Tuning an antibody against a small heat shock protein domain

A surface that mixes charged and greasy side chains poses a chemical problem: a binder must cover the hydrophobic parts without burying charges that have no partner. The target here, a small heat shock protein (SHSP) domain from Hadarchaeum, offered such a surface to an antibody Fv, with lysines and glutamates lying among nonpolar residues. All structures and binding changes described here were predicted by computation, not observed in experiments.

Target sequence: MVKLPMVAPEICAHYHSGQRYEIHVKLPMVKKENIELSFSKKGFCIKAPRDDVVFATCYKLELPVDTNRIKTKYYDVEGLLEIIAPLLKPVKTKRIPIE

Starting antibody: VH: EVQLQQSGPELVKPGASVKVSCKASGYTFTRFSMYWVKQNHGESLEWIAYIFTLSGRIFYNQKFQGKATVTLDKSSSTAFMHLNSLTSEDSAVYYCARQNNGLDFWGQGTLVTVSA VL: QAVVTQESALTTSPGETVTLTCRSSTGIGISDYTVNWVQEKPDHLFSGLIGVFGDREPGVPARFSGSLTGDKAVLTITGAQTEDEAIYFCALEHNMERVFGGGTKLTVL

A model of the two together, with the target as the first chain:
Amino acid sequence: MVKLPMVAPEICAHYHSGQRYEIHVKLPMVKKENIELSFSKKGFCIKAPRDDVVFATCYKLELPVDTNRIKTKYYDVEGLLEIIAPLLKPVKTKRIPIE
Amino acid sequence: EVQLQQSGPELVKPGASVKVSCKASGYTFTRFSMYWVKQNHGESLEWIAYIFTLSGRIFYNQKFQGKATVTLDKSSSTAFMHLNSLTSEDSAVYYCARQNNGLDFWGQGTLVTVSA
Amino acid sequence: QAVVTQESALTTSPGETVTLTCRSSTGIGISDYTVNWVQEKPDHLFSGLIGVFGDREPGVPARFSGSLTGDKAVLTITGAQTEDEAIYFCALEHNMERVFGGGTKLTVL
């Protein structure tokens, strides 16, 4: 069998101050059933084979997340995996005035 | 409780075939990939195959292409490995192991002995 | 073609800190792999110990920790106990290809 090349997918992680990560993983033309996602408190690993490549990477998160509350949604037309990962211990924020 | 229960030991003659099973329980089978792993007499470990359990896609170590054929039955949460044309070099303990952020749970192993 | 090298055997005493190491012998450094650790206890009892981010698998005692240091992966047992006597494998992965170290037999006397 021909071994498929591995490609790191594009990942955009947006950190909502004190609350959660919102993570977008671009997996163009990947079928939902081919997405393997696993989390720990410290990060996640993804593997997603397509006909020609395997998207694969492990992504470390700076702040620990609550693996019991992770939510995902895959938009198959766009090839976009959305991951919502709440922080294990949310951090408070303050509004700082400009003077 | 996560458990991977493998089929019992096999004693076979050279040239024969064997089919090893691995039944998963205590978790959603299609949420985790699996490896098949060979443990040689020197206790060294080699990967045989990687299973995407949701899609059923199988990736083989090139060394085992033609030797091993992996299938799965999602309805019974069971993976199978068929080893053909056995020789004494195939005598080993074979494991299934669940892929998470590492190989977190392993089957108990299946001893395959190829003896004339 | 990667070869993964571990100490073949180590002996320690209860209460001592012991470190086990894992190196790749290729031109590709250890950092290009994901690395996890597994424990084999007698009668082929394998279980995951340290995950790819250096985190302990559920149920693993706090005395176990994993790290990457320079050109090697390190498993540390802080305050070894007699039940820690086992064989420890590091397992490297790149693109679904898994390469195991030869295993370190730890004796606790």

Residues are numbered sequentially along each chain. Antibody residues are marked heavy or light, and all others belong to the target. Each mutant was compared with the parent sequence, meaning the best design up to that point.

With methionine in place of heavy Phe59 and serine in place of light Thr34, the antibody was predicted to bind far more loosely. Heavy Phe59, in CDR-H2, had rested against Leu4, Pro49 and Val54, and light Thr34, in CDR-L1, against Cys58. The mutant could not be placed reliably on the target, so its contacts were unknown. Losing a rigid ring and a methyl group may have weakened both nonpolar contacts.

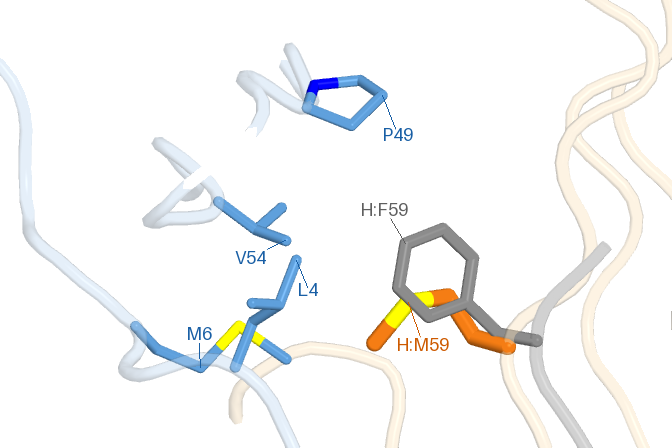
Methionine in place of heavy Phe59 near target Leu4, Pro49 and Val54, with the old side chain gray, the new one orange and target residues blue. Only one of the repeated predictions is pictured each time, with dashes for its possible hydrogen bonds; the discussion ignores those that don't recur across predictions.

A mutant with tryptophan in place of heavy Tyr50, tyrosine in place of heavy Phe59 and leucine in place of light Asn95 was expected to bind far less avidly than the parent. Heavy Tyr50 had hydrogen-bonded to Glu36 and Lys47, and light Asn95, in CDR-L3, to the backbone of Leu4. No dependable pose emerged. Removing those polar groups while adding a hydroxyl beside a greasy patch plausibly mismatched the surface.

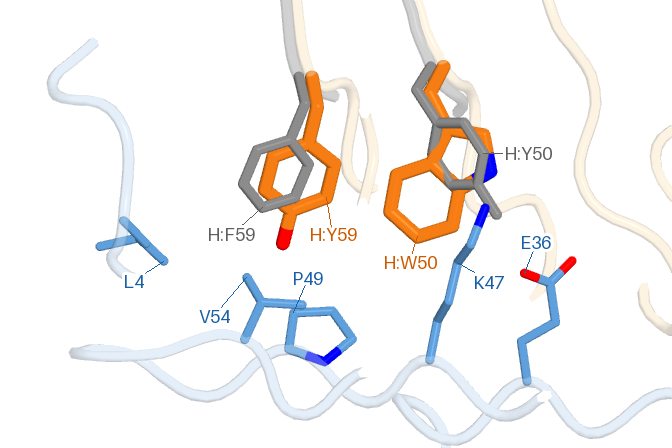
Tyrosine in place of heavy Phe59 and tryptophan in place of heavy Tyr50, with target Leu4, Glu36, Lys47, Pro49 and Val54.

Asparagine in place of heavy Phe52, with leucine in place of light Gly54, came out far behind the parent in the prediction. The ring of heavy Phe52, in CDR-H2, had lain against Glu36, Lys47 and Pro49, whereas light Gly54 only grazed Lys42. The mutant's position was uncertain, but a small amide would probably cover less of those side chains' carbon atoms.

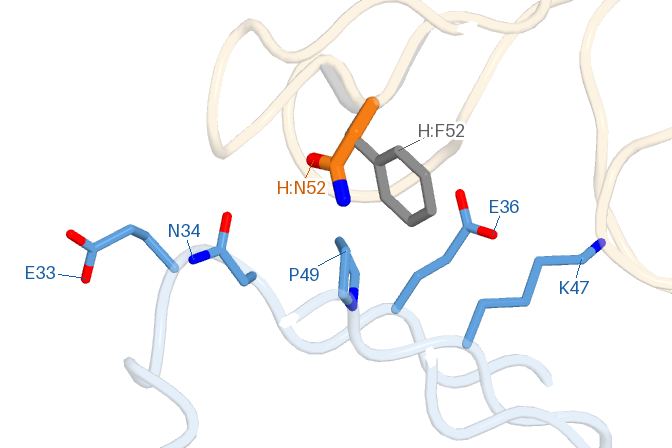
Asparagine in place of heavy Phe52, overlaid on the parent's pose, near target Glu36, Lys47 and Pro49.

The mutant with arginine in place of heavy Ser33 and glutamate in place of heavy Tyr50 roughly kept its predicted affinity. Heavy Arg33, in CDR-H1, turned the serine's side-chain hydrogen bond to Glu36 into a salt bridge, and heavy Glu50 formed one with Lys47. However, the arginine also sat near the like charge of Lys47, and light Asn95 lost its hold on Leu4 and Met6. Gains and losses apparently cancelled, and the parent was retained.

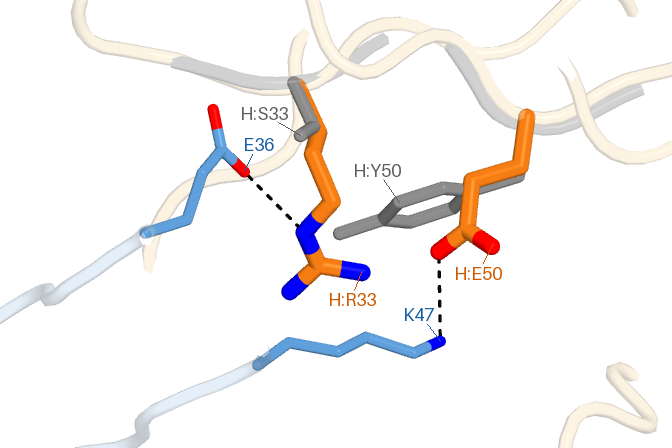
Arginine in place of heavy Ser33 and glutamate in place of heavy Tyr50, with target Glu36 and Lys47.

With histidine in place of heavy Phe59 and aspartate in place of heavy Asn100, computed binding went down sharply. No trustworthy complex was obtained. Histidine is more polar than phenylalanine and may have suited Leu4 and Val54 poorly, though the new charge in CDR-H3, where the asparagine had just brushed Ser38, could also have contributed.

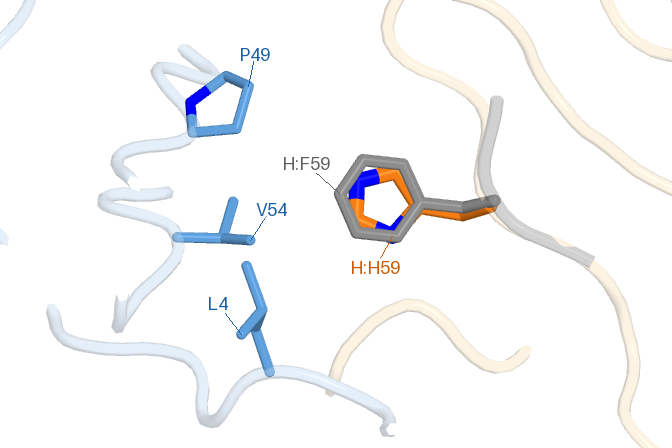
Histidine in place of heavy Phe59, overlaid on the parent's pose, with target Leu4, Pro49 and Val54.

Given tyrosine in place of heavy Phe52, glutamine in place of heavy Asn100 and isoleucine in place of light Thr34, the antibody was predicted to hold the target much more loosely. Again the pose was unresolved. These mutations added bulk near Pro49, Ser38 and Cys58, respectively, so crowding was possible, but none could be blamed individually.

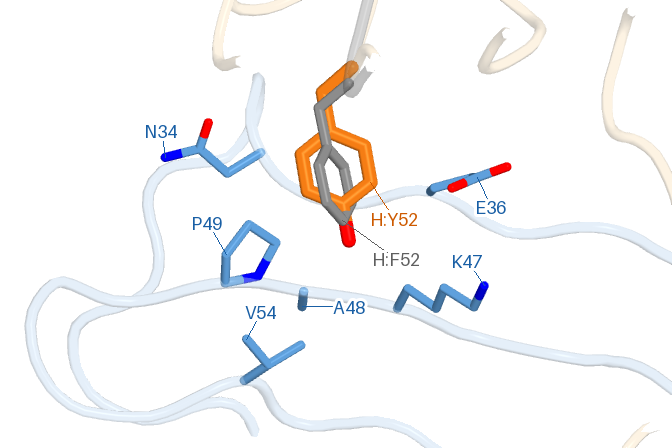
Tyrosine in place of heavy Phe52, with target Glu36, Lys47, Pro49 and neighbouring residues.

A mutant with asparagine in place of heavy Leu54, histidine in place of light Tyr33 and asparagine in place of light Gly54 was expected to bind more avidly than the parent. Where the leucine had merely leaned on Glu33, heavy Asn54 hydrogen-bonded to its backbone, arguably a better use of this polar spot. Light His33 reached Cys58, which the tyrosine had not steadily touched, while light Asn54 still only skimmed Lys42. Elsewhere, light Asp32 gained a salt bridge to Lys60, though heavy Asn101 lost a hydrogen bond to Ser38 and light Thr34 left Cys58. The credit could not be divided, and all three mutations entered the parent sequence.

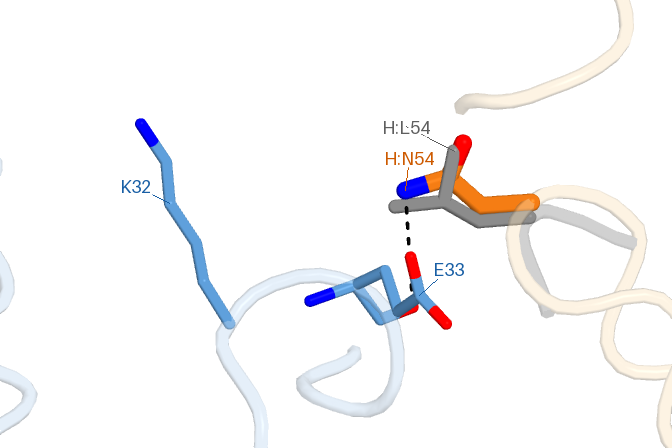
Asparagine in place of heavy Leu54, with target Lys32 and Glu33.

Alanine in place of light Gly29, glutamate in place of light His33 and tyrosine in place of light Arg98 together fell behind the new parent in the prediction. Light Glu33 still touched Cys58, and the other two positions had no stable target contact before or after. Farther away, heavy Phe59 and Gln65 lost contact with Met1, and light His94 with Met6. The local contacts did not explain the decline, which may have been indirect.

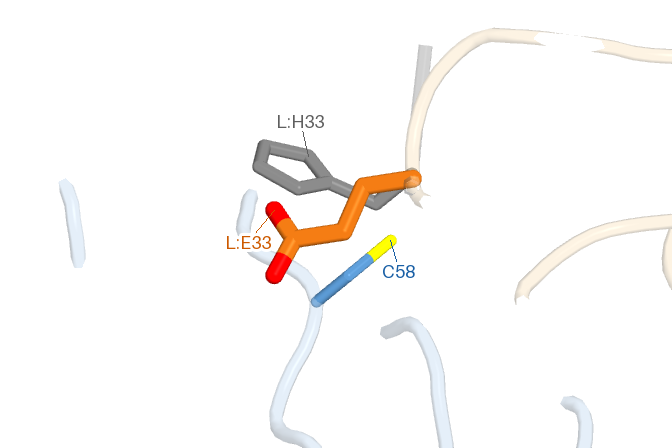
Glutamate in place of light His33, with target Cys58.

The mutant with arginine in place of heavy Tyr50, valine in place of heavy Phe52 and aspartate in place of heavy Asn54 lost much of its predicted affinity. It found no reliable pose. In the parent's arrangement, it would have set a positive charge by Lys47 and a negative one by Glu33, while removing the ring from Pro49.

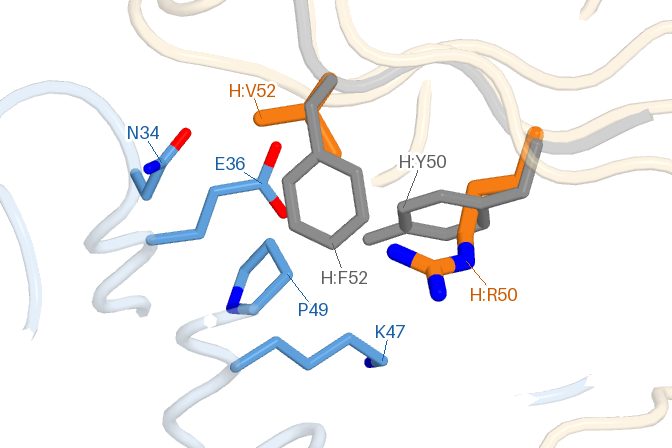
Valine in place of heavy Phe52 and arginine in place of heavy Tyr50, overlaid on the parent's pose, with target Asn34, Glu36, Lys47 and Pro49.

With histidine in place of heavy Arg57, arginine in place of light Phe53 and alanine in place of light Asp55, modelled binding dropped steeply. Heavy Arg57 had touched Pro49 and light Asp55 had touched Ser40. Light Phe53, in CDR-L2, had nestled among Lys42, Gly43, Phe44, Cys58, Tyr59 and Lys60. The mutant's placement was unclear, but an arginine between those lysines would probably be repelled.

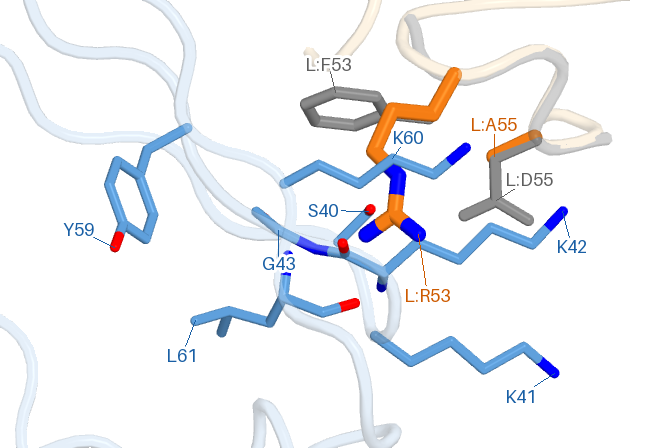
Arginine in place of light Phe53 and alanine in place of light Asp55, overlaid on the parent's pose, near target Ser40, Lys42, Tyr59 and Lys60.

Once it carried valine in place of heavy Phe52 and glutamate in place of heavy Arg57, the antibody was predicted to bind far more weakly. Both original residues had contacted Pro49, and no convincing pose remained. Shortening both side chains may have uncovered that proline, and the charge reversal could have added to the cost.

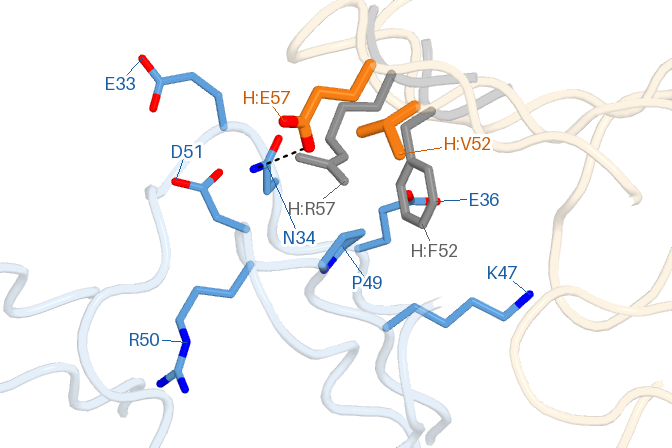
Glutamate in place of heavy Arg57 and valine in place of heavy Phe52, near target Glu36, Lys47, Pro49 and Asp51.

A mutant with aspartate in place of heavy Phe52, tyrosine in place of heavy Ser55 and tyrosine in place of light Glu97 was expected to bind much less avidly. Heavy Ser55 had hydrogen-bonded to Asn34, and light Glu97 had formed a salt bridge with Lys3. The complex could not be modelled with confidence. Besides removing those partners, the mutations would have put a carboxylate beside Glu36.

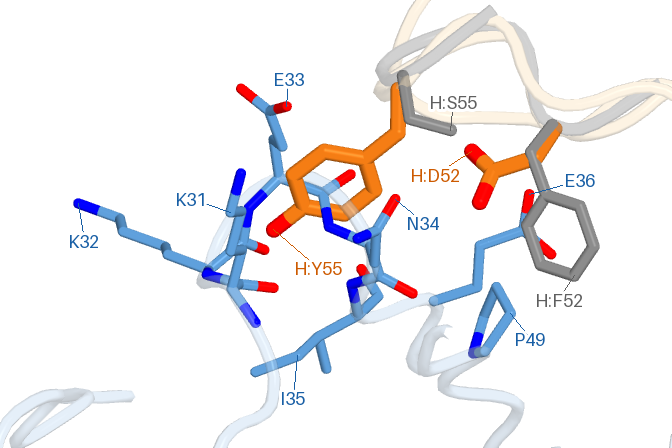
Aspartate in place of heavy Phe52 and tyrosine in place of heavy Ser55, overlaid on the parent's pose, near target Glu33, Asn34, Glu36 and Pro49.

Tyrosine in place of both heavy Ser55 and heavy Phe59, with leucine in place of light Phe53, came out far behind the parent in the calculation. No binding position was well supported. Leucine is nonpolar but may not have filled the broad seat of light Phe53. Both tyrosines had also appeared in earlier poor mutants, leaving the cause open.

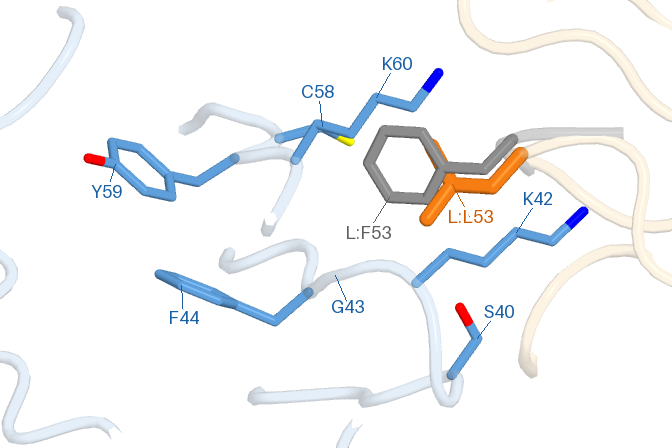
Leucine in place of light Phe53, overlaid on the parent's pose, near target Lys42, Phe44, Cys58, Tyr59 and Lys60.

The mutant with lysine in place of both heavy Thr53 and heavy Asn54, and leucine in place of heavy Phe59, lost predicted affinity. Heavy Lys53 lay against Glu36 and hydrogen-bonded to it through the backbone, where threonine had hardly made contact. Heavy Lys54 touched Glu33 but gave up the asparagine's hydrogen bond, and neither lysine made a salt bridge. Heavy Leu59 lost the ring's contacts with Met1, Leu4, Pro49 and Val54 and only grazed Met6, suggesting that greasiness alone was insufficient there.

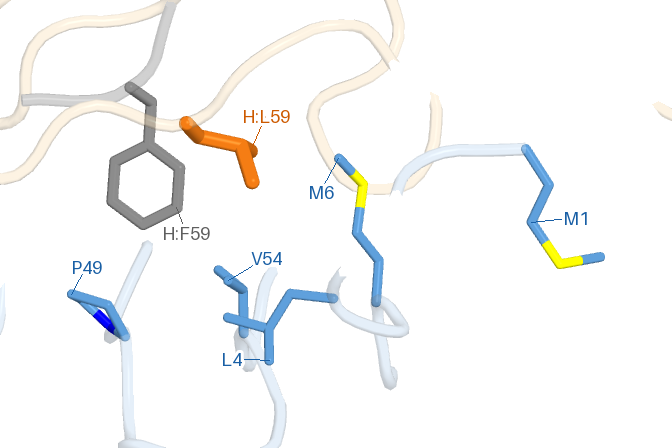
Leucine in place of heavy Phe59, with target Met1, Leu4, Met6, Pro49 and Val54.

With lysine in place of heavy Arg57 and glutamate in place of heavy Gln99, predicted binding went up. Heavy Lys57 preserved both the positive charge and the contact with Pro49. Heavy Glu99, in CDR-H3, came just within reach of Lys47, which the glutamine had not, and may have added electrostatic attraction. Nearby, heavy Asn101 gained hydrogen bonds to Ser40 and the Ser38 backbone. These gains apparently outweighed the loss of the links from heavy Ser55 to Asn34, light Asp32 to Lys60 and light His33 to Cys58. Both mutations were kept.

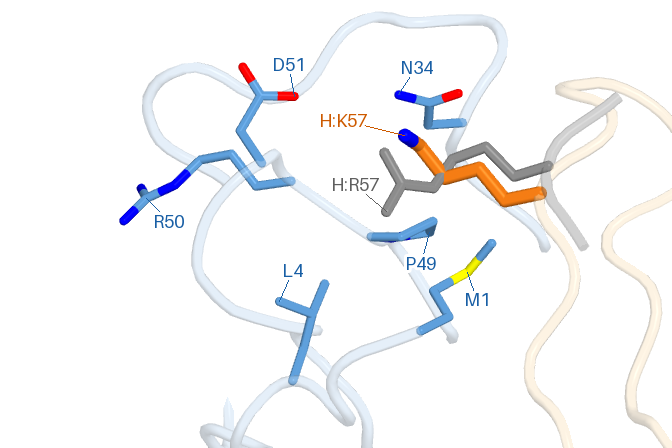
Lysine in place of heavy Arg57, near target Pro49, Arg50 and Asp51.

This mutant was the best overall, carrying heavy Asn54, Lys57 and Glu99 and light His33 and Asn54. It was predicted to bind far better than the starting antibody, although its modelled interface was only moderately certain.

Final antibody: VH: EVQLQQSGPELVKPGASVKVSCKASGYTFTRFSMYWVKQNHGESLEWIAYIFTNSGKIFYNQKFQGKATVTLDKSSSTAFMHLNSLTSEDSAVYYCARENNGLDFWGQGTLVTVSA VL: QAVVTQESALTTSPGETVTLTCRSSTGIGISDHTVNWVQEKPDHLFSGLIGVFNDREPGVPARFSGSLTGDKAVLTITGAQTEDEAIYFCALEHNMERVFGGGTKLTVL

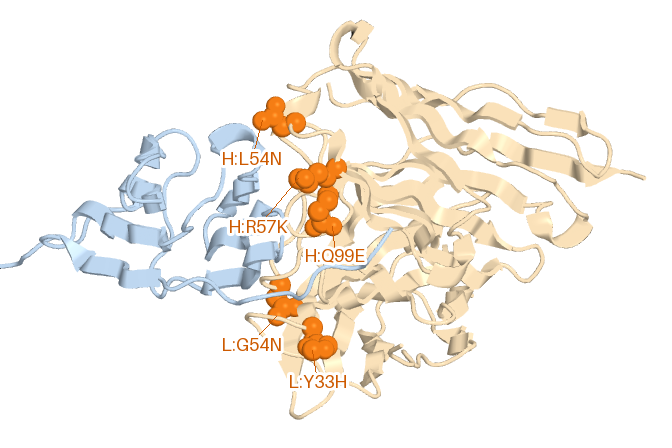
The final complex, with the target pale blue, the antibody pale orange and the side chains that differ from the start as orange spheres.

For this target, the predictions favored phenylalanine at three positions: heavy 52 over Glu36, Lys47 and Pro49, heavy 59 against Leu4 and Val54, and light 53 between Lys42 and Lys60. Every mutant that replaced one fared worse, though always alongside other mutations. Around these rings, the preferred design offered hydrogen bonds from heavy Ser33 to Glu36, heavy Asn54 to Glu33, heavy Asn101 to Ser38 and Ser40, and light Asn95 to Leu4. It placed a long, positive side chain at heavy 57, and glutamates at light 93 and 97 to pair with Lys47 and Lys3. The predictions argued against trading away the rings, setting like charges together, or assuming that an extra salt bridge would by itself tighten binding.